The target is Endonuclease V from a Thorarchaeota archaeon.

Target sequence: MKLELKDEQERLRDRVICTDHNIQNRTHVTGVDVSYHDDMAFGAAVTLDIDDNSVLGETQISVSEVREYIPEQFYLREGPVLERLLAEHKVTGPVLVDANGILHPRRFGLASHIGVRLNIVTIGVAKTLLLGQAQERINDTARIIDKGELVGMALWLGQRETPLYVSVGHRISLHSAVAIVRASSFPSYPEPLQLADRLSRENRRLHLADVKSAALED

Starting minibinder sequence: MDLDEAQEWLRRNHPDLADIDRDELSEEQLERYRRLAIKLYKYENDPEFRRNFGNIKQALRDDLRRQLPR

Co-folded model of the target and the binder:
């Protein structure tokens, strides 16, 4: 399993595009998230028009028999759920993923994996720094350098004391990724990701309530 | 709602937030100001918006106030 993961990452990572490539509808920003209970996963995608705050679409899925969480193999668990989710959700602009893109030891984190496999524009947004070192902060950003390579940007939003770590997923420049995360955020985190998190947790909650009700009726 | 409409709405409904100096703000800052004004309008007039985003009024007012001249 670890060997298969590394082999897949090596085959696909050279396909990552770190320049702006057909980014249409830059104001139609999709957030995705997954919540878990036992062997179930509850995925949600929400597309927000960040220009006027209208919700353009919401998609939810439930997947049974998901893989056990294994550290360092996070995308084997969440990746397939997101792929099924985004096969059903109409993506018309960039997709924000609560995970790294190229800010990763192999320059192929979950956001890059999803972007390459589905050939969509993706942006990684992480709350903790996986690797590399933040350079001097200039205004609201700092470059993240790993082994002499620019792999992401720290971005301070609102009143947050710690930054978000933005990285290219696929088909976008780092500059545009940062601009989209900044524009889609209020007060201190991207609203599409906030909505997706809420929706995925609500779906899980309703599932648990249904299971409880069915058991009582039996 | 464009910037002129957003600013006129602010002049009528939140005059303490309306007086920006457009010459000192970048295009990006003007777009953020416009979008924040739309959020405040929706917060006050759209129950669906309030359900989706919760109690963000003070954060909106604080952010709009930061765009004003000294």
């Amino acid at each position: 399993m670890k060997l298969e993961l590394k082999d897949e990452q090596e085959r696909l990572r050279d396909r990552v595009i770190c320049t702006d490539h057909n980014i249409q509808n830059r104001t139609h920003v999709t957030g995705v998230d997954v919540s878990y209970h036992d062997d179930m996963a509850f995925g949600a995608a929400v597309t927000l028009d960040i220009d006027d705050n209208s919700v353009l679409g919401e998609t939810q899925i439930s997947v049974s028999e998901v893989r056990e969480y294994i550290p360092e193999q996070f995308y084997l668990r969440e990746g397939p759920v997101l792929e099924r989710l985004l096969a059903e959700h109409k993506v018309t602009g960039p997709v924000l993923v609560d995970a790294n893109g190229i800010l990763h030891p192999r320059r192929f984190g979950l956001a890059s994996h999803i972007g390459v496999r589905l050939n969509i524009v993706t942006i990684g947004v992480a709350k903790t720094l996986l690797l590399g070192q933040a350079q001097e902060r200039i205004n609201d950003t700092a470059r993240i350098i790993d082994k002499g390579e620019l792999v992401g940007m720290a971005l301070w939003l609102g009143q947050r004391e710690t930054p978000l770590y933005v990285s290219v997923g696929h088909r976008i420049s780092l500059h545009s990724a940062v601009a989209i995360v900044r524009a889609s955020s209020f007060p201190s985190y991207p609203e599409p990701l906030q909505l997706a998190d809420r929706l995925s947790r609500e779906n899980r909650r309703l599932h648990l309530a249904d299971v409880k009700s069915a058991a009582l009726e039996d | 709602m464009d910037l002129d409409e957003a600013q006129e709405w602010l002049r009528r409904n939140h005059p303490d937030l309306a007086d920006i100096d457009r010459d000192e703000l970048s295009e990006e800052q003007l777009e953020r100001y416009r979008r924040l004004a739309i959020k405040l309008y929706k917060y006050e007039n759209d129950p669906e918006f309030r359900r989706n985003f919760g109690n963000i009024k003070q954060a909106l007012r604080d952010d709009l106030r930061r765009q004003l001249p000294r």

All structures and binding outcomes here are computed predictions; none comes from an experiment.

What happens when the starting binder receives N52R? Predicted affinity increases, and the edit is kept. In binder helix 3, Asn52 only grazes the target's Val55, Leu195 and Arg198. Arginine rests against Val55, forms a salt bridge with target Glu58 and makes a backbone hydrogen bond to Arg198. Its reach and positive charge probably explain the gain, although binder Phe53 and Asp63 lose some packing.

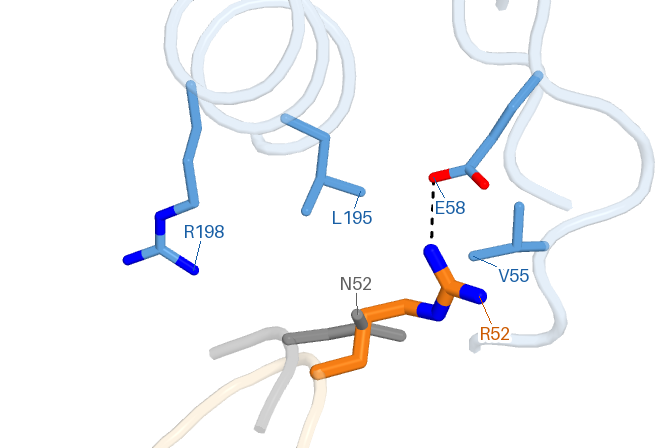
N52R, with the old side chain in gray, the new one in orange and target Val55, Glu58, Leu195 and Arg198 in blue. In every panel, a dashed line is a polar contact in that particular model; a bond that most other predictions lack is treated as absent in the text.

How does that design respond to L36F/A59Y/L60S? Predicted affinity decreases sharply, so the edits are dropped. Binder Leu36 in helix 2 and Ala59 and Leu60 in helix 4 all lie against target Phe186. The variant has no reliably modelled binding position. Added aromatic bulk could crowd Phe186, and serine offers it little nonpolar surface, but these effects cannot be separated.

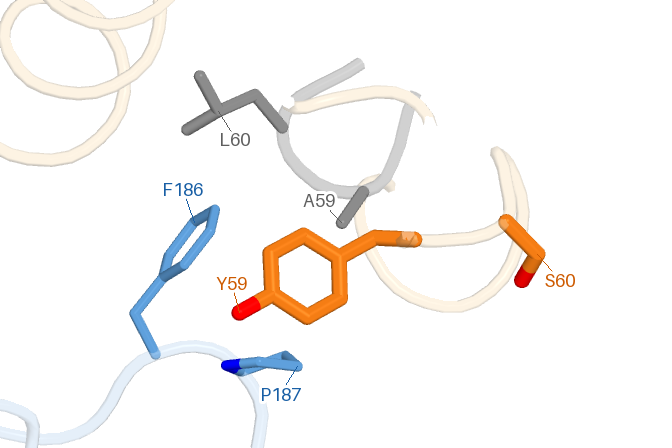
A59Y and L60S beside target Phe186 and Pro187.

What does I56L do in binder helix 4? It decreases predicted affinity, and Ile56 stays. Both isomers contact target Phe186. Elsewhere, binder Arg32 loses its hydrogen bond to the backbone of target Ser185, while binder Phe53 and Asp63 regain some packing. Isoleucine's branching may fit better, though the contacts give no clear explanation.

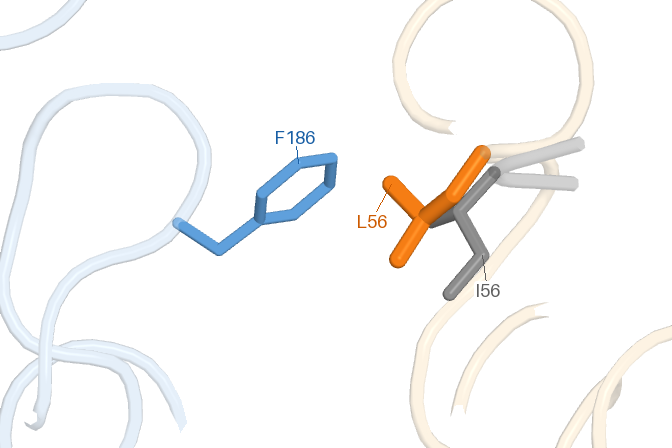
I56L next to target Phe186.

How does L60Y/R66Y fare in the same helix? Predicted affinity decreases, and neither edit is kept. Binder Tyr60 still meets target Phe186 and adds a hydrogen bond to target Glu191, but binder Ala59 loses its contact with Phe186. Binder Arg66 brushes target Gln159, whereas Tyr66 finds no lasting partner. A bulky ring at position 60 may disturb its neighbors more than a hydrogen bond can repay.

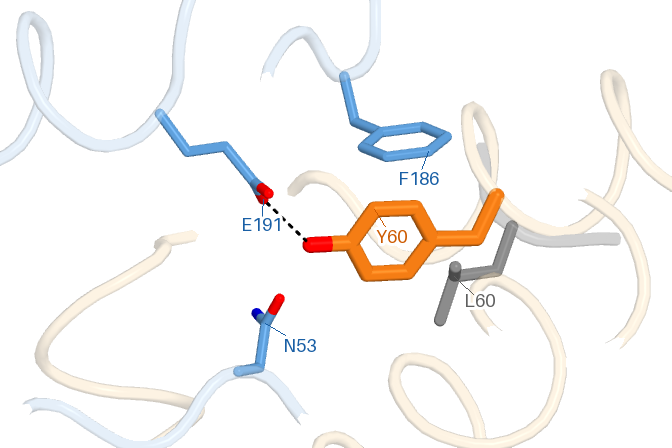
L60Y with target Asn53, Phe186 and Glu191.

What follows from R52P/L60M? There is a large decrease in predicted affinity, and the design, which cannot be placed on the target with confidence, is set aside. Proline removes the binder side chain that reaches target Val55 and Glu58, and it tends to disrupt helices. That seems more damaging than methionine beside target Phe186, but neither edit is tested alone.

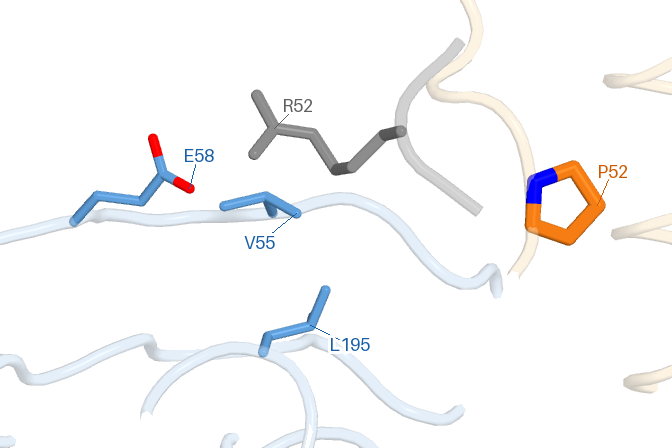
R52P laid onto the earlier design's pose, near target Val55, Glu58 and Leu195.

Where does E31P/R35Y/D63S lead? Predicted affinity decreases steeply, and the edits are discarded. In binder helix 2, Glu31 sits near the like-charged target Asp51, while Arg35 forms a salt bridge with Asp51 and lies against it and target Ile50. Binder Asp63 only skims target Phe186. No dependable complex emerges for the variant; losing the salt bridge and putting proline in a helix are both plausible causes.

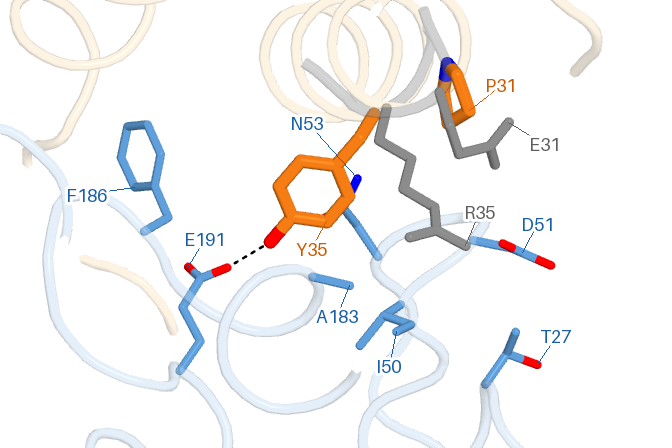
R35Y and E31P, with target residues including Ile50 and Asp51.

What about R35H/I56A? This design also shows a large decrease in predicted affinity and is left behind. Its placement is uncertain, so only the old contacts offer clues. Histidine is shorter than arginine and mostly neutral, probably a poor partner for target Asp51. Alanine removes much of the side chain that binder Ile56 presents to target Phe186. Either loss could matter.

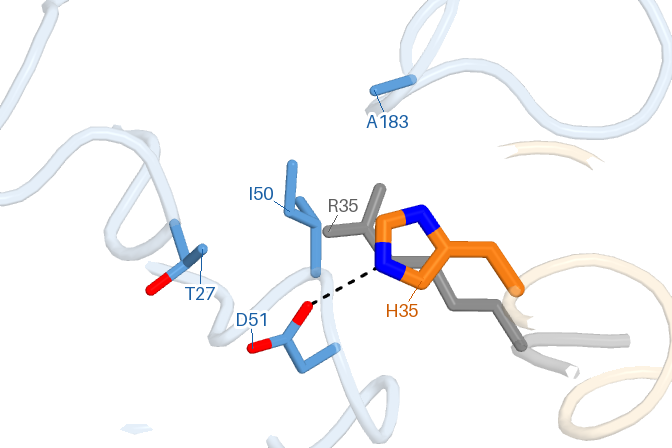
R35H among target Thr27, Ile50, Asp51 and Ala183.

What is the effect of E31Q/K42Q in binder helix 2? Predicted affinity increases, and both edits join N52R in the best design so far. Gln31 removes a negative charge near target Asp51, which it only brushes. Gln42 keeps lysine's hydrogen bond to the backbone of target Asp52 and adds one to target Asn53. Reduced repulsion, the added bond or both may outweigh the contacts that binder Arg32 and Ile38 lose.

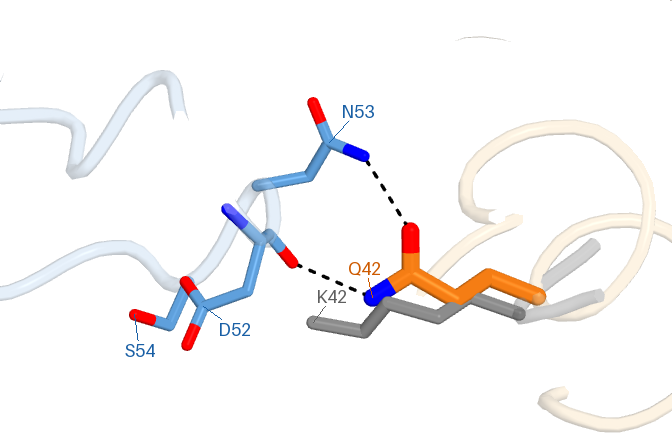
K42Q alongside target Asp52, Asn53 and Ser54.

How does this new design take R35T/I38N/Q42Y? Its predicted affinity decreases greatly, so these edits go no further. Threonine cannot reproduce the salt bridge from binder Arg35 to target Asp51, and tyrosine may not fit where binder Gln42 bonds to target Asp52 and Asn53. Binder Ile38 has only glancing contact with that loop beforehand. Without a trustworthy model of the variant, the cause stays open.

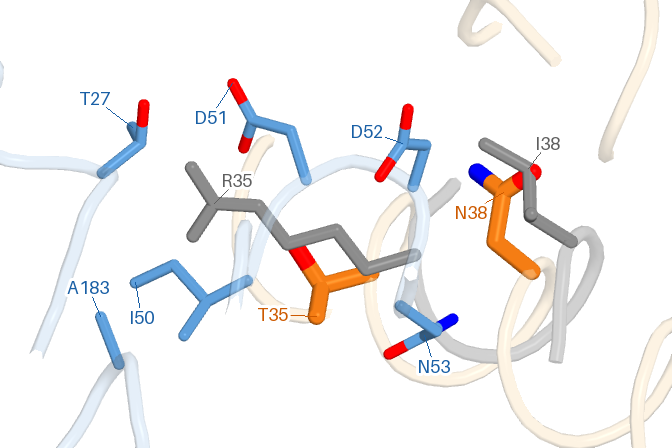
R35T and I38N near the target stretch from Ile50 to Asn53.

What happens with K39R, also in binder helix 2? Predicted affinity decreases, and Lys39 is retained. Both side chains hydrogen-bond to target Asn53, lie against it and target Phe186, and form a salt bridge with target Glu191. The contacts therefore do not explain the difference, though arginine's broader tip may fit less comfortably.

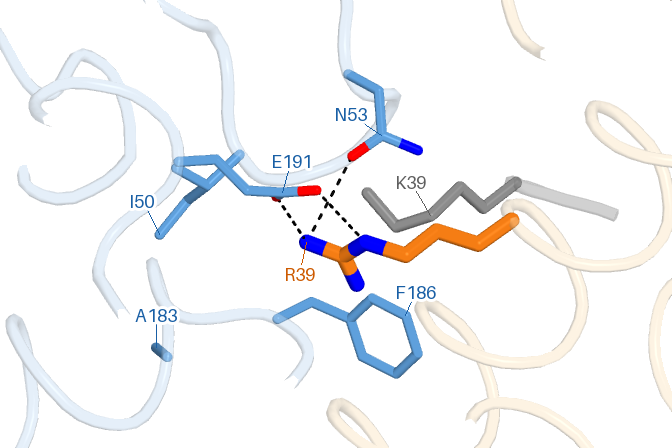
K39R with target residues including Asn53, Phe186 and Glu191.

How does E24Q/L60A compare with the best design so far? Predicted affinity increases, and both edits are carried forward. Binder position 24, in a loop, has no persistent target contact before or after. Ala60 still touches target Phe186, and binder Arg32 recovers its hydrogen bond to the backbone of target Ser185. A small nonpolar residue may let the binder settle around Phe186, although the charge removed at position 24 could also contribute.

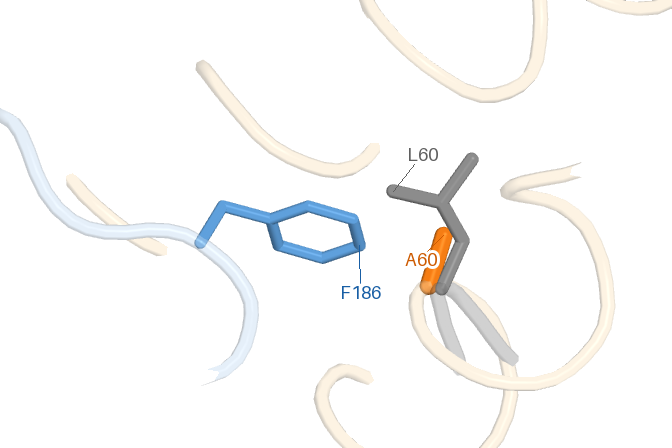
L60A beside target Phe186.

What does R35K/I38A bring? It brings a large decrease in predicted affinity and is not adopted. Binder Lys35 preserves the salt bridge to target Asp51 but lacks arginine's contact with target Ile50. Ala38 gives up isoleucine's light touch on that loop, and binder Arg32 again loses its bond to target Ser185. Charge alone may be insufficient at position 35, but the smaller residue at 38 could share the blame.

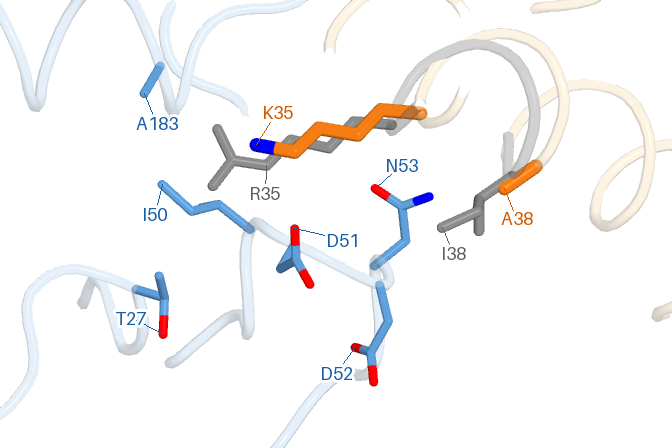
R35K and I38A, with target residues including Ile50, Asp51, Asp52 and Asn53.

What comes of I38V/D63E/Q67F? Predicted affinity increases, and all three edits stay. Binder Val38, like isoleucine, just grazes target Asp51, Asp52 and Asn53. In binder helix 4, Glu63 brushes target Phe186 where aspartate has no lasting contact, and position 67 has no steady partner either way. The benefit may be indirect: binder Arg34 gains a hydrogen bond to the backbone of target Asp51, and binder Phe53 now meets target Asn53. No single edit can be credited.

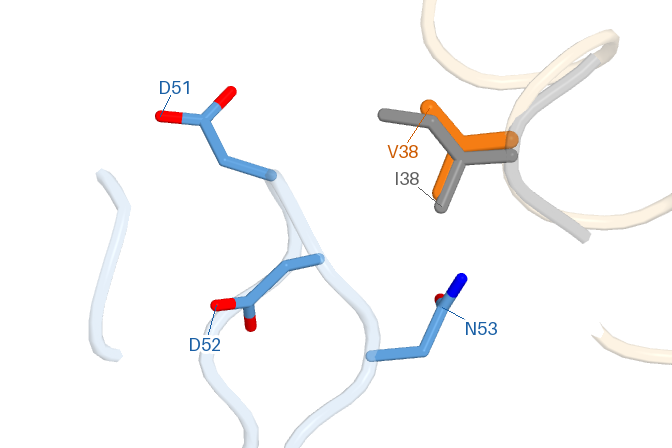
I38V next to target Asp51, Asp52 and Asn53.

How does Q42R affect this design? Predicted affinity decreases, so Gln42 remains. Arginine keeps the hydrogen bond to the backbone of target Asp52 but loses the one to target Asn53. Binder Phe53 also parts from Asn53, while binder Val38 gains contact with Asp52. Since lysine here also lacks the Asn53 bond, glutamine's amide appears better matched to this loop.

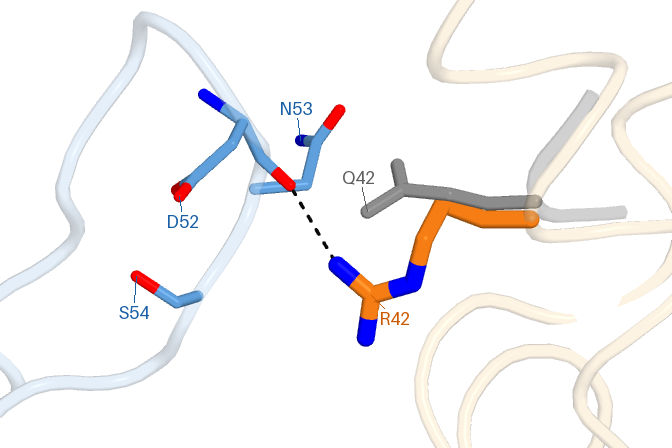
Q42R alongside target Asp52, Asn53 and Ser54.

What results from R35M/R51Q/R52M? Predicted affinity decreases sharply, and the edits are rejected. Neutral methionines cannot replace the salt bridges from binder Arg35 to target Asp51 and from binder Arg52 to target Glu58. Those losses probably matter more than changing binder Arg51, which hardly reaches target Arg198, but the variant's binding position is too uncertain to tell.

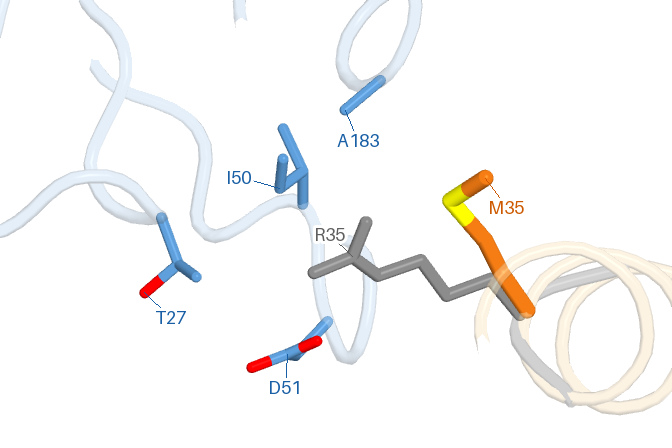
R35M laid onto the earlier design's pose, near target Thr27, Ile50, Asp51 and Ala183.

The best design overall carries E24Q/E31Q/I38V/K42Q/N52R/L60A/D63E/Q67F. Its predicted affinity is far above that of the start, and its interface is modelled with confidence.

Final sequence: MDLDEAQEWLRRNHPDLADIDRDQLSEEQLQRYRRLAVKLYQYENDPEFRRRFGNIKQAARDELRRFLPR

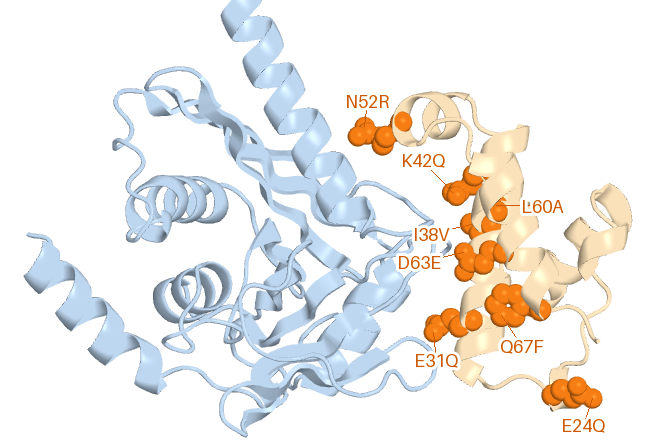
The final complex, with the target in pale blue, the binder in pale orange and side chains that differ from the start as orange spheres.

For this target, the predictions favor positive side chains facing its acidic residues: binder Arg34 and Arg35 at target Asp51, Lys39 at target Glu191, and Arg52 at target Glu58. They prefer lysine to arginine at binder position 39 and glutamine at 42, where it bonds to target Asp52 and Asn53. Neutral Gln31 appears to suit the neighborhood of target Asp51. Binder Glu28 pairs with target Arg182, and binder Arg32 bonds to the backbone of target Ser185, though neither position is varied.

The predictions also favor a compact nonpolar cradle for target Phe186, made of binder Leu36, Ile56, Ala59 and Ala60. The binder's aromatic residues add packing, Phe49 against target Asn53 and Phe53 against target Leu48, Asn53, Glu191 and Leu195. Leucine at binder position 56 is disfavored. So, it seems, are replacing Arg35, adding aromatic bulk around Phe186 and placing proline in the interface helices, although those warnings rest on designs that combine several edits.